The target is a transposable element protein from Prunus, possibly just one domain of it: MEQSGSKTSHAEKPEKLKGTDFKRRFLDFKMVDSKPVVKQVEDLQKIIHEILAEGMKINESFQVAFLIEKLPQNWKEFKSYLKHKRKEMSMEDLIIRLRIKEDN

The starting design is a minibinder of 71 residues: SEELRELLEEELEELVEEMIDVPDDNDDMNKLMETLFKWQESGGKDIEGVIEQIKQMIEEAKKAKAAKENQ

Computed backbone of the complex, before any changes:
Amino acid sequence: MEQSGSKTSHAEKPEKLKGTDFKRRFLDFKMVDSKPVVKQVEDLQKIIHEILAEGMKINESFQVAFLIEKLPQNWKEFKSYLKHKRKEMSMEDLIIRLRIKEDN
Amino acid sequence: SEELRELLEEELEELVEEMIDVPDDNDDMNKLMETLFKWQESGGKDIEGVIEQIKQMIEEAKKAKAAKENQ
């Protein structure tokens, strides 16, 4: 019985073949009001990490700004608060605030 | 040349910060991100071109914002 899924050197990326799959997924990513925000943020973070793994250089403050912009409409007021604080937060700080907000 | 490249990279970062702060919607942020993605896919070679593109995006976003506030 062959379980060959782990032989590839890390997740081999056919970047030449697809080019912008993770980047397009980021641009097209839209959060919906009907799902937990933290789960959707986790999905977006995975997309960001794949883009960084392709060799993109995106500093952390830009990542924070991009994630805040993607927050869904029913979080509009909290999104505005976060935008005023964006330069003061690491990505870890942002995620903690999102978890707290959602639990309340 | 390396010194000039570093100065241009600093300018690019400052312009990205400015562009992030100007728009009030996701469409402008997506345009910024797409511009940066395309630039880095090309190996980051035409830094002066991407700087010019972002400067134009900033000016367009400022005009659009001012027009909405004056209506």
């Amino acid at each position: 019985m062959e379980q060959s899924g782990s032989k590839t050197s890390h997740a081999e990326k056919p970047e030449k073949l697809k080019g912008t799959d993770f980047k397009r997924r980021f641009l097209d990513f839209k959060m919906v009001d009907s799902k937990p925000v933290v789960k959707q943020v986790e999905d977006l973070q995975k997309i960001i990490h794949e883009i960084l793994a392709e060799g993109m250089k995106i500093n952390e403050s830009f990542q924070v700004a991009f994630l805040i912009e993607k927050l869904p409409q029913n979080w509009k007021e909290f999104k505005s608060y976060l935008k005023h604080k964006r330069k003061e937060m690491s990505m870890e700080d942002l995620i903690i605030r999102l978890r707290i907000k959602e639990d309340n | 040349s390396e010194e000039l490249r570093e100065l241009l990279e600093e300018e690019l970062e400052e312009l990205v910060e400015e562009m992030i702060d100007v728009p009030d919607d996701n469409d402008d942020m997506n345009k910024l991100m797409e511009t940066l993605f395309k630039w880095q896919e090309s190996g980051g070679k035409d830094i002066e071109g991407v700087i010019e593109q972002i400067k134009q995006m900033i000016e367009e976003a400022k005009k659009a914002k001012a027009a909405k506030e004056n209506q």

The site on the target is largely helical. Phe26, Leu27, Ile51, Phe62, Ala65 and Phe66 form a nonpolar surface, together with Met56 and Ile58 from a loop. Around them lie polar and charged residues, including Lys23, Lys57, Ser61, Glu69, Lys70, Lys83, Arg86 and Lys87. The starting binder meets this site with its first two helices, which are joined by a short loop.

All structures and effects described here come from computation, and none has been measured in an experiment. Each candidate is made by mutating the best design so far, called the incumbent, and is compared with it.

Q: What does D21L do in the binder's first helix?

A: It is predicted to be very harmful. Binder Asp21 forms a salt bridge with target Arg86, whereas leucine hardly reaches that residue. The binder also shifts on the target, and its Ile20 loses contact with Arg86. Leucine cannot pair with a positive charge, so the likely cause is the loss of an electrostatic anchor. The starting design remains the incumbent.

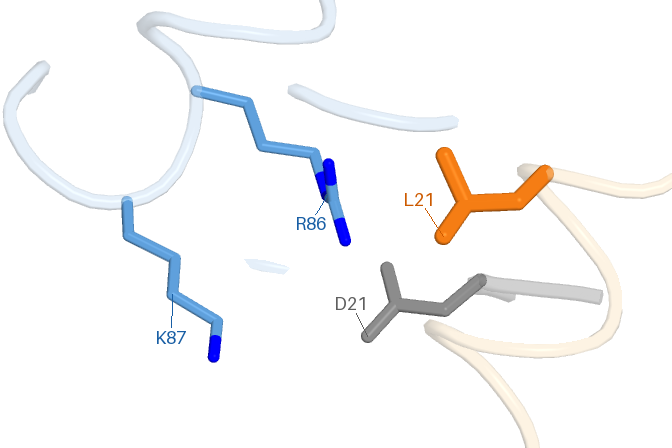
D21L is shown near target Arg86 and Lys87, with the old side chain in gray, the new one in orange and the target's residues in blue. Each close-up shows one of several predicted models, with close polar atoms joined by dashes; the text counts only contacts that most of the models share.

Q: How does E17L/P23Y/N30D compare with the incumbent?

A: Predicted affinity falls, and the candidate is dropped. Binder Glu17 hydrogen-bonds to target Ser61, lies against Phe62 and forms a salt bridge with Arg86. Leucine replaces these with a backbone hydrogen bond to Arg86 and packing on Lys87. In the second helix, Asp30 still touches target Leu27 but lacks the hydrogen bonds that Asn30 makes to the Leu27 backbone and to Lys70.

There are gains too, including a hydrogen bond from the new loop residue Tyr23 to target Glu69. The lost polar contacts may outweigh them, but the mutations cannot be judged separately.

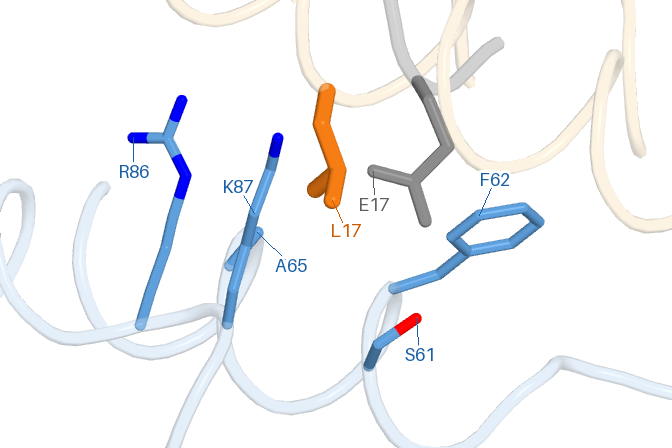
E17L is shown with target Ser61, Phe62, Ala65, Arg86 and Lys87.

Q: What is the effect of D24F/E34Q/L36F?

A: The predicted effect is strongly negative, so the incumbent stays. Binder position 24, in the loop, only grazes target Glu69 and Lys83 with either side chain. Gln34 rests on target Leu27 as Glu34 does, and Phe36 makes fuller contact with target Met56 than Leu36. Elsewhere, binder Leu32 gains contact with target Phe62 while Glu17 loses it, and binder Glu41 loses its salt bridge to target Lys23. These modest changes do not clearly explain so large a drop.

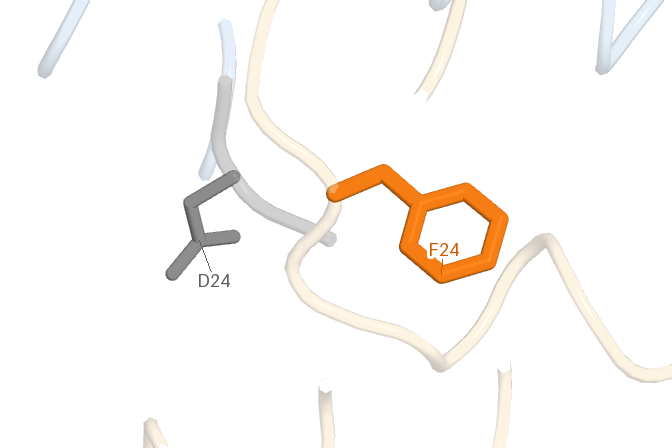
D24F is shown with the old binder laid onto the new pose, and no target residue is near enough to be drawn.

Q: How does E13Y fare in the first helix?

A: This mutation is predicted to be harmful and is not kept. Binder Glu13 hydrogen-bonds to target Asn59 and lies against Phe62. With tyrosine the pose shifts, and the ring sits on target Lys23 and Leu27, in another part of the site. Binder Asn30 loses its hold on target Leu27 and Lys70. The ring's new packing seems a poor exchange for the original arrangement.

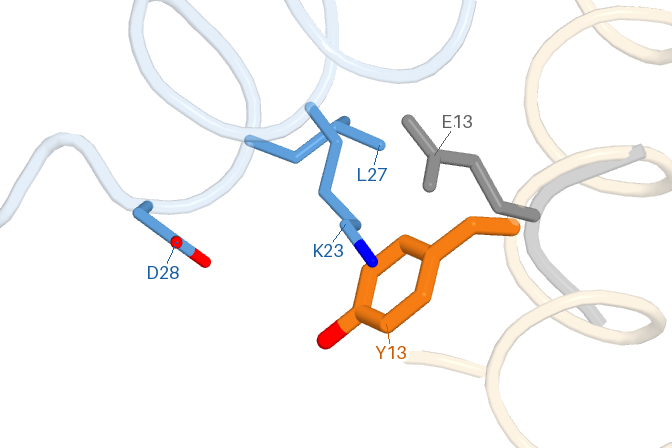
E13Y is shown near target Lys23, Leu27 and Asp28, with the old binder laid onto the new pose.

Q: What happens with F37L in the second helix?

A: Predicted affinity falls, and phenylalanine is retained. Binder Phe37 sits among target Lys23, Phe26, Leu27, Ile51 and Met56. Leucine keeps Lys23, Leu27 and Met56 but no longer reaches Phe26 or Ile51, and binder Asn30 stops packing on Leu27. Although leucine is also hydrophobic, it appears too small to fill this pocket.

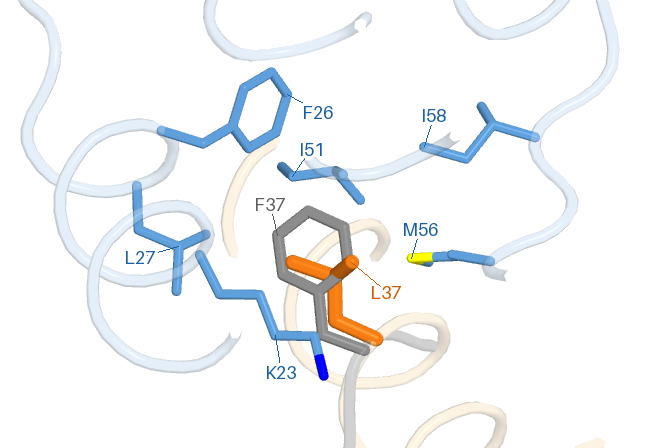
F37L is shown among target Lys23, Phe26, Leu27, Ile51, Met56 and Ile58.

Q: And F37T, at the same position?

A: Its predicted effect is negative as well, leaving the incumbent in place. The binder takes a different pose, in which Thr37 touches target Glu69 and none of the pocket that held Phe37. Threonine is short and partly polar, and its failure to fill that pocket suggests that the ring helps set the binder's orientation.

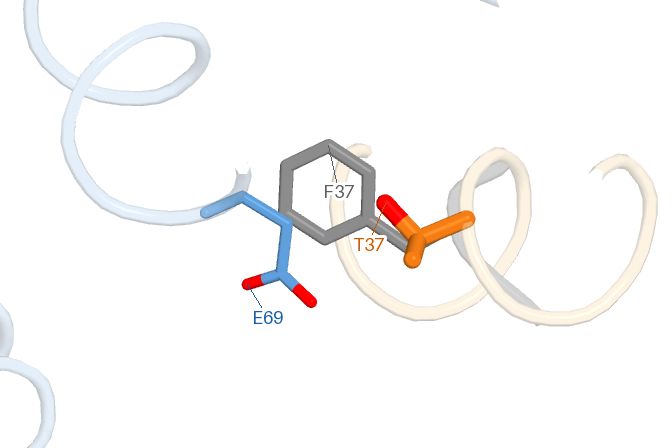
F37T is shown beside target Glu69, with the old binder laid onto the new pose.

Q: What comes of M29L/E34K/E41K, all in the second helix?

A: The combination is predicted to be harmful and is set aside. Binder Leu29 keeps methionine's contacts with target Phe66 and Glu69 and adds Lys70, while Lys34 still rests on target Leu27. Binder Glu41 forms a salt bridge with target Lys23, but Lys41 has no lasting contact.

Elsewhere, binder Asn26 gains a hydrogen bond to target Lys70, and binder Phe37 loses target Phe26. Putting a positive charge opposite Lys23 is a plausible cause of the decline, though this candidate does not isolate it.

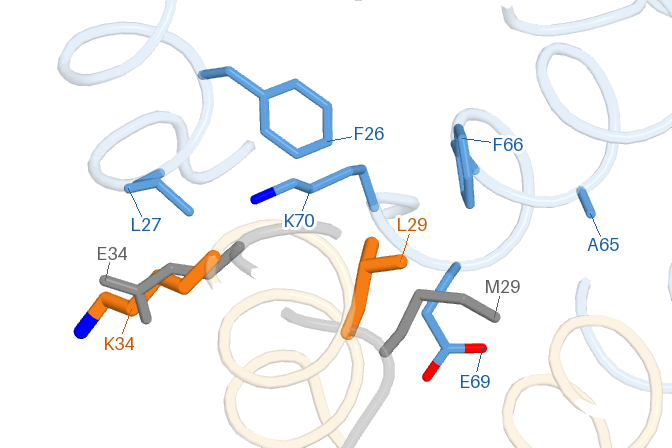
M29L and E34K are shown with target Phe26, Leu27, Ala65, Phe66, Glu69 and Lys70.

Q: How does M33A fare in the middle of the second helix?

A: It is predicted to be helpful, and this candidate becomes the incumbent. Binder Met33 lies against target Phe26 and Phe66, whereas alanine touches Phe26 and Phe62. Binder Met29 now reaches target Phe62, and binder Asn26 packs against and hydrogen-bonds to target Lys70. Binder Val16 and Glu17 give up their contact with Phe62.

A reasonable reading is that the small side chain lets the second helix settle more comfortably against the target's aromatic rings. Alanine also suits a helix well.

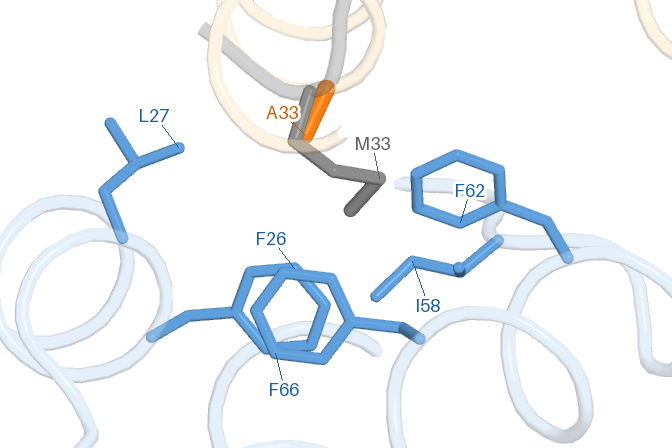
M33A is shown with target Phe26, Leu27, Ile58, Phe62 and Phe66.

Q: What does F37W do to the new incumbent?

A: Predicted affinity falls, so Phe37 stays. Tryptophan keeps all of phenylalanine's pocket contacts, which now include target Ile58, and adds a hydrogen bond to the backbone of target Lys57. However, binder Ile20 trades target Ala65 for Ser61, binder Met29 loses target Glu69, and binder Glu41 stops packing on target Lys23. The larger ring may fit only by displacing its neighbors. With leucine and threonine also falling short, this pocket seems best matched to phenylalanine.

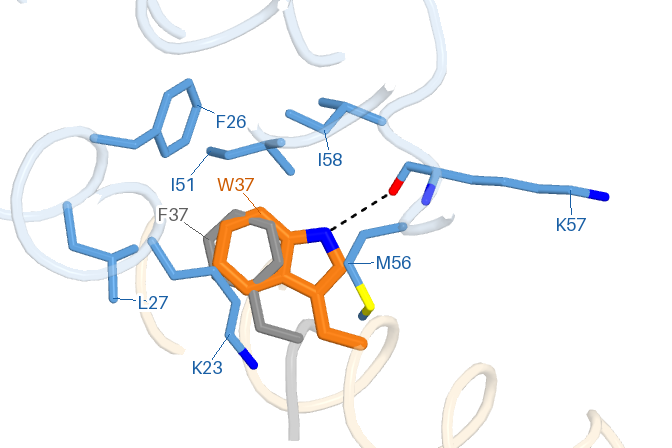
F37W is shown among target Lys23, Phe26, Leu27, Ile51, Met56, Lys57 and Ile58.

Q: What is the result of A33Y?

A: Predicted affinity falls sharply, and alanine is kept. Binder Tyr33 touches target Leu27 and Phe66 in addition to alanine's partners, Phe26 and Phe62. Binder Val16 regains Phe62, but binder Met29 loses both Phe62 and Phe66. The ring probably crowds a tight space, which agrees with alanine outperforming methionine here. A side chain can touch more of the target and still worsen the predicted fit.

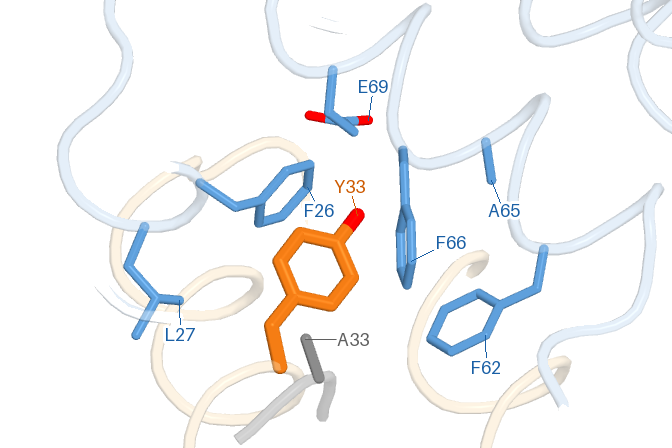
A33Y is shown with target Phe26, Leu27, Phe62, Ala65, Phe66 and Glu69.

Q: How does L4E/I20F/P23V turn out?

A: The predicted effect is positive, and all three mutations pass into a new incumbent. Binder position 4 stays clear of the target. Binder Phe20 keeps isoleucine's contacts with target Phe62, Ala65 and Arg86 and extends to Ser61. In the loop, where Pro23 has no lasting contact, Val23 packs on target Glu69 and makes a backbone hydrogen bond to Lys83. Binder Leu36 also gains target Phe62.

A flat ring can cover more of this surface, and replacing proline frees the loop's backbone. Either could contribute, but neither is tested alone.

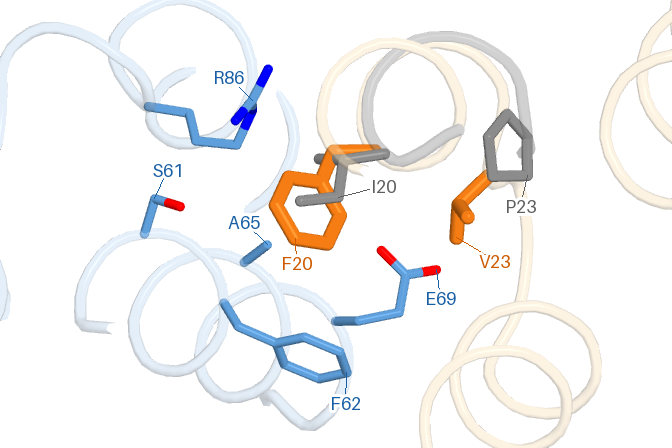
I20F and P23V are shown with target Ser61, Phe62, Ala65, Glu69 and Arg86.

Q: What follows from Q40R, late in the second helix?

A: The mutation is predicted to be harmful and is discarded. Binder Gln40 lies against target Met56 and Lys57 and hydrogen-bonds to the Lys57 backbone. Arginine keeps only Met56, and binder Phe37 loses target Ile51. Glutamine's neutral amide seems well placed for this loop, while arginine is longer and brings a positive charge close to a lysine.

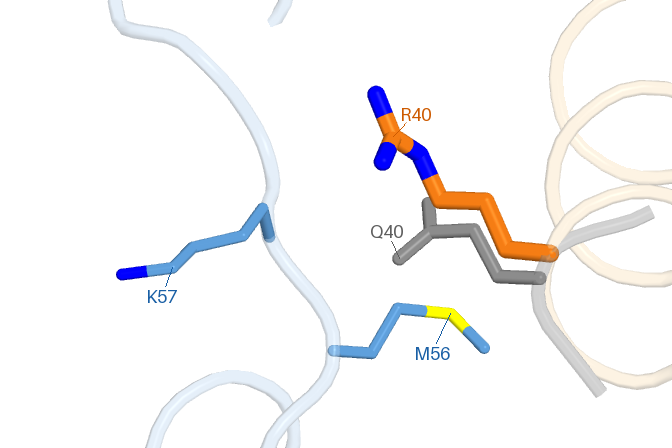
Q40R is shown beside target Met56 and Lys57.

Q: How does D25Q/L32K/E34D compare?

A: It is predicted to be very harmful, so nothing is carried forward. Binder Gln25 only brushes target Glu69, as Asp25 does, and Asp34 still touches target Leu27. Binder Leu32 packs on target Phe62, but Lys32 makes no lasting contact.

Binder Asn26 gains a backbone hydrogen bond to target Glu69, yet binder Phe20 loses target Ser61 and Arg86, and binder Asn30 stops packing on Leu27. Swapping a nonpolar partner of Phe62 for a charged residue is a likely contributor, although the other mutations may share the cost.

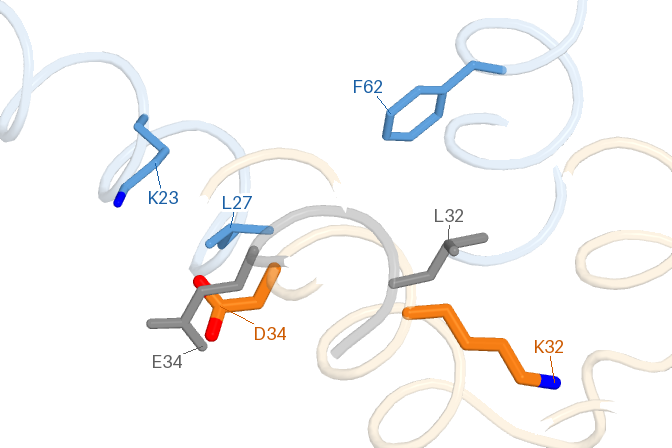
E34D and L32K are shown with target Lys23, Leu27 and Phe62.

Q: What does D25N do in the binder's loop?

A: Predicted affinity rises, giving a new incumbent. Binder Asp25 scarcely meets target Glu69, whereas Asn25 forms a backbone hydrogen bond with it. Binder Val23 gives up its packing on that glutamate. Asparagine keeps aspartate's shape without its charge, which probably eases repulsion and lets the loop approach. Glutamine, also neutral, made no such bond, but it came with other mutations, so the comparison is inconclusive.

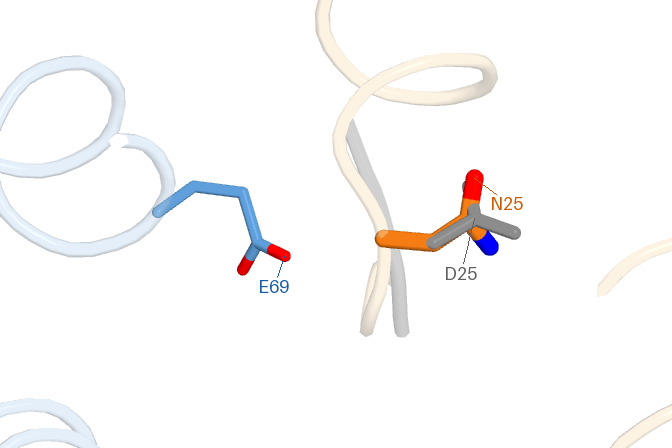
D25N is shown beside target Glu69.

Q: What is the effect of D27K/K31R/E69A?

A: These mutations are predicted to be harmless but bring no clear gain, and the incumbent stands. Binder positions 27 and 31 in the second helix, and 69 in the third, have no lasting target contact before or after. Binder Met29 picks up target Phe62 without an evident benefit. Their lack of contact probably explains why even a charge reversal is tolerated.

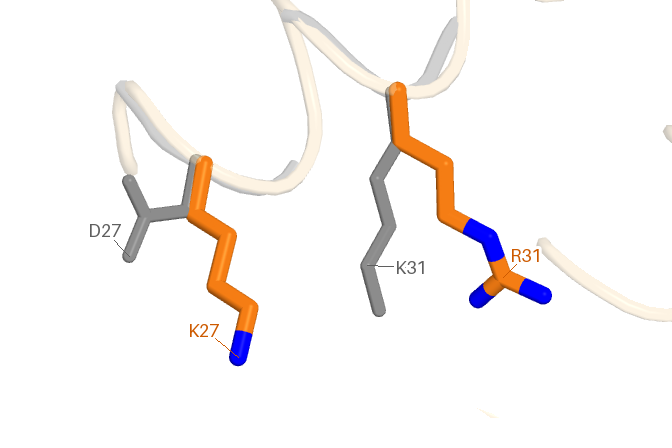
D27K and K31R are shown, with no target residue close enough to be drawn.

Q: How does E34Y fare in the second helix?

A: Predicted affinity is essentially unchanged, and the mutation is not adopted. Binder Tyr34 rests on target Leu27 just as Glu34 does, and the ring finds no new partner. Glutamine, lysine and aspartate all keep this contact too, which suggests that it depends little on side-chain chemistry.

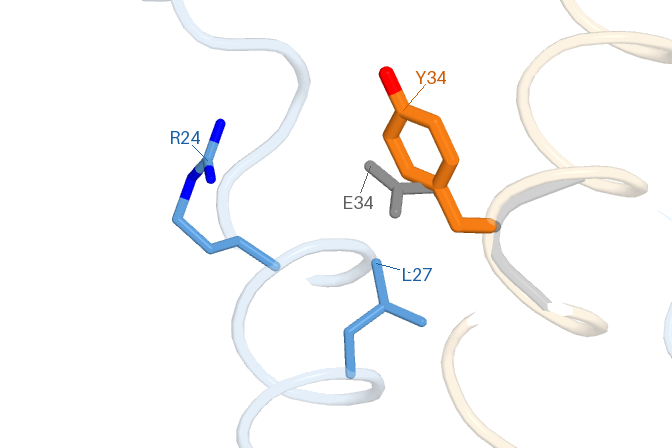
E34Y is shown near target Arg24 and Leu27.

The best design overall carries L4E/I20F/P23V/D25N/M33A. It is predicted to bind much better than the starting design, and its interface is modelled with confidence.

Its sequence is: SEEERELLEEELEELVEEMFDVVDNNDDMNKLAETLFKWQESGGKDIEGVIEQIKQMIEEAKKAKAAKENQ

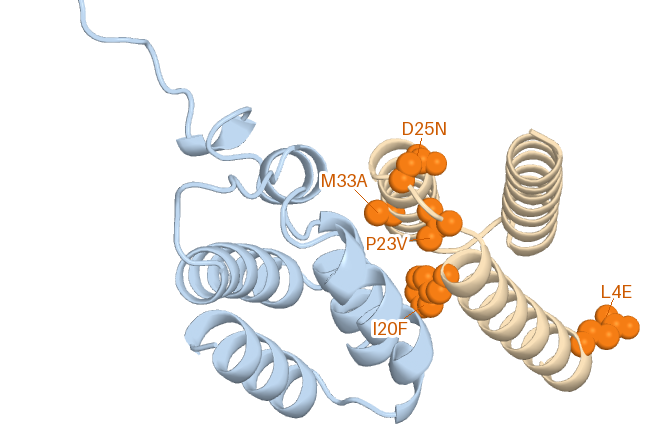
The whole final complex is shown with the target in pale blue, the binder in pale orange and the side chains that differ from the start as orange spheres.

For this target, the predictions favor a nonpolar center with closely matched side-chain sizes. Binder position 37 does best as phenylalanine, in the pocket formed by target Lys23, Phe26, Ile51, Met56 and Ile58. Position 33 does best as a small alanine against target Phe62. Binder Phe20, Leu32 and Leu36 also cover Phe62, and Met29 lies on target Ala65, Phe66 and Glu69, though support for these choices comes from contacts and combined mutations.

Around that center, the predictions favor acidic residues facing the target's positive charges: binder Asp21 with target Arg86 and Lys87, Glu17 with Arg86, and Glu41 with Lys23. Of these, only Asp21 is tested alone. Neutral amides suit the remaining polar sites, with binder Asn25 at target Glu69, Asn26 and Asn30 at Lys70, and Gln40 at the Lys57 backbone.

The predictions argue against bulk at binder position 33, a smaller or larger residue at 37, tyrosine at 13, arginine at 40 and loss of the acid at 21. Less certainly, they disfavor lysine at 32 or 41. Binder positions 27, 31 and 69 appear free to vary, and 34 accepts tyrosine without predicted gain or loss.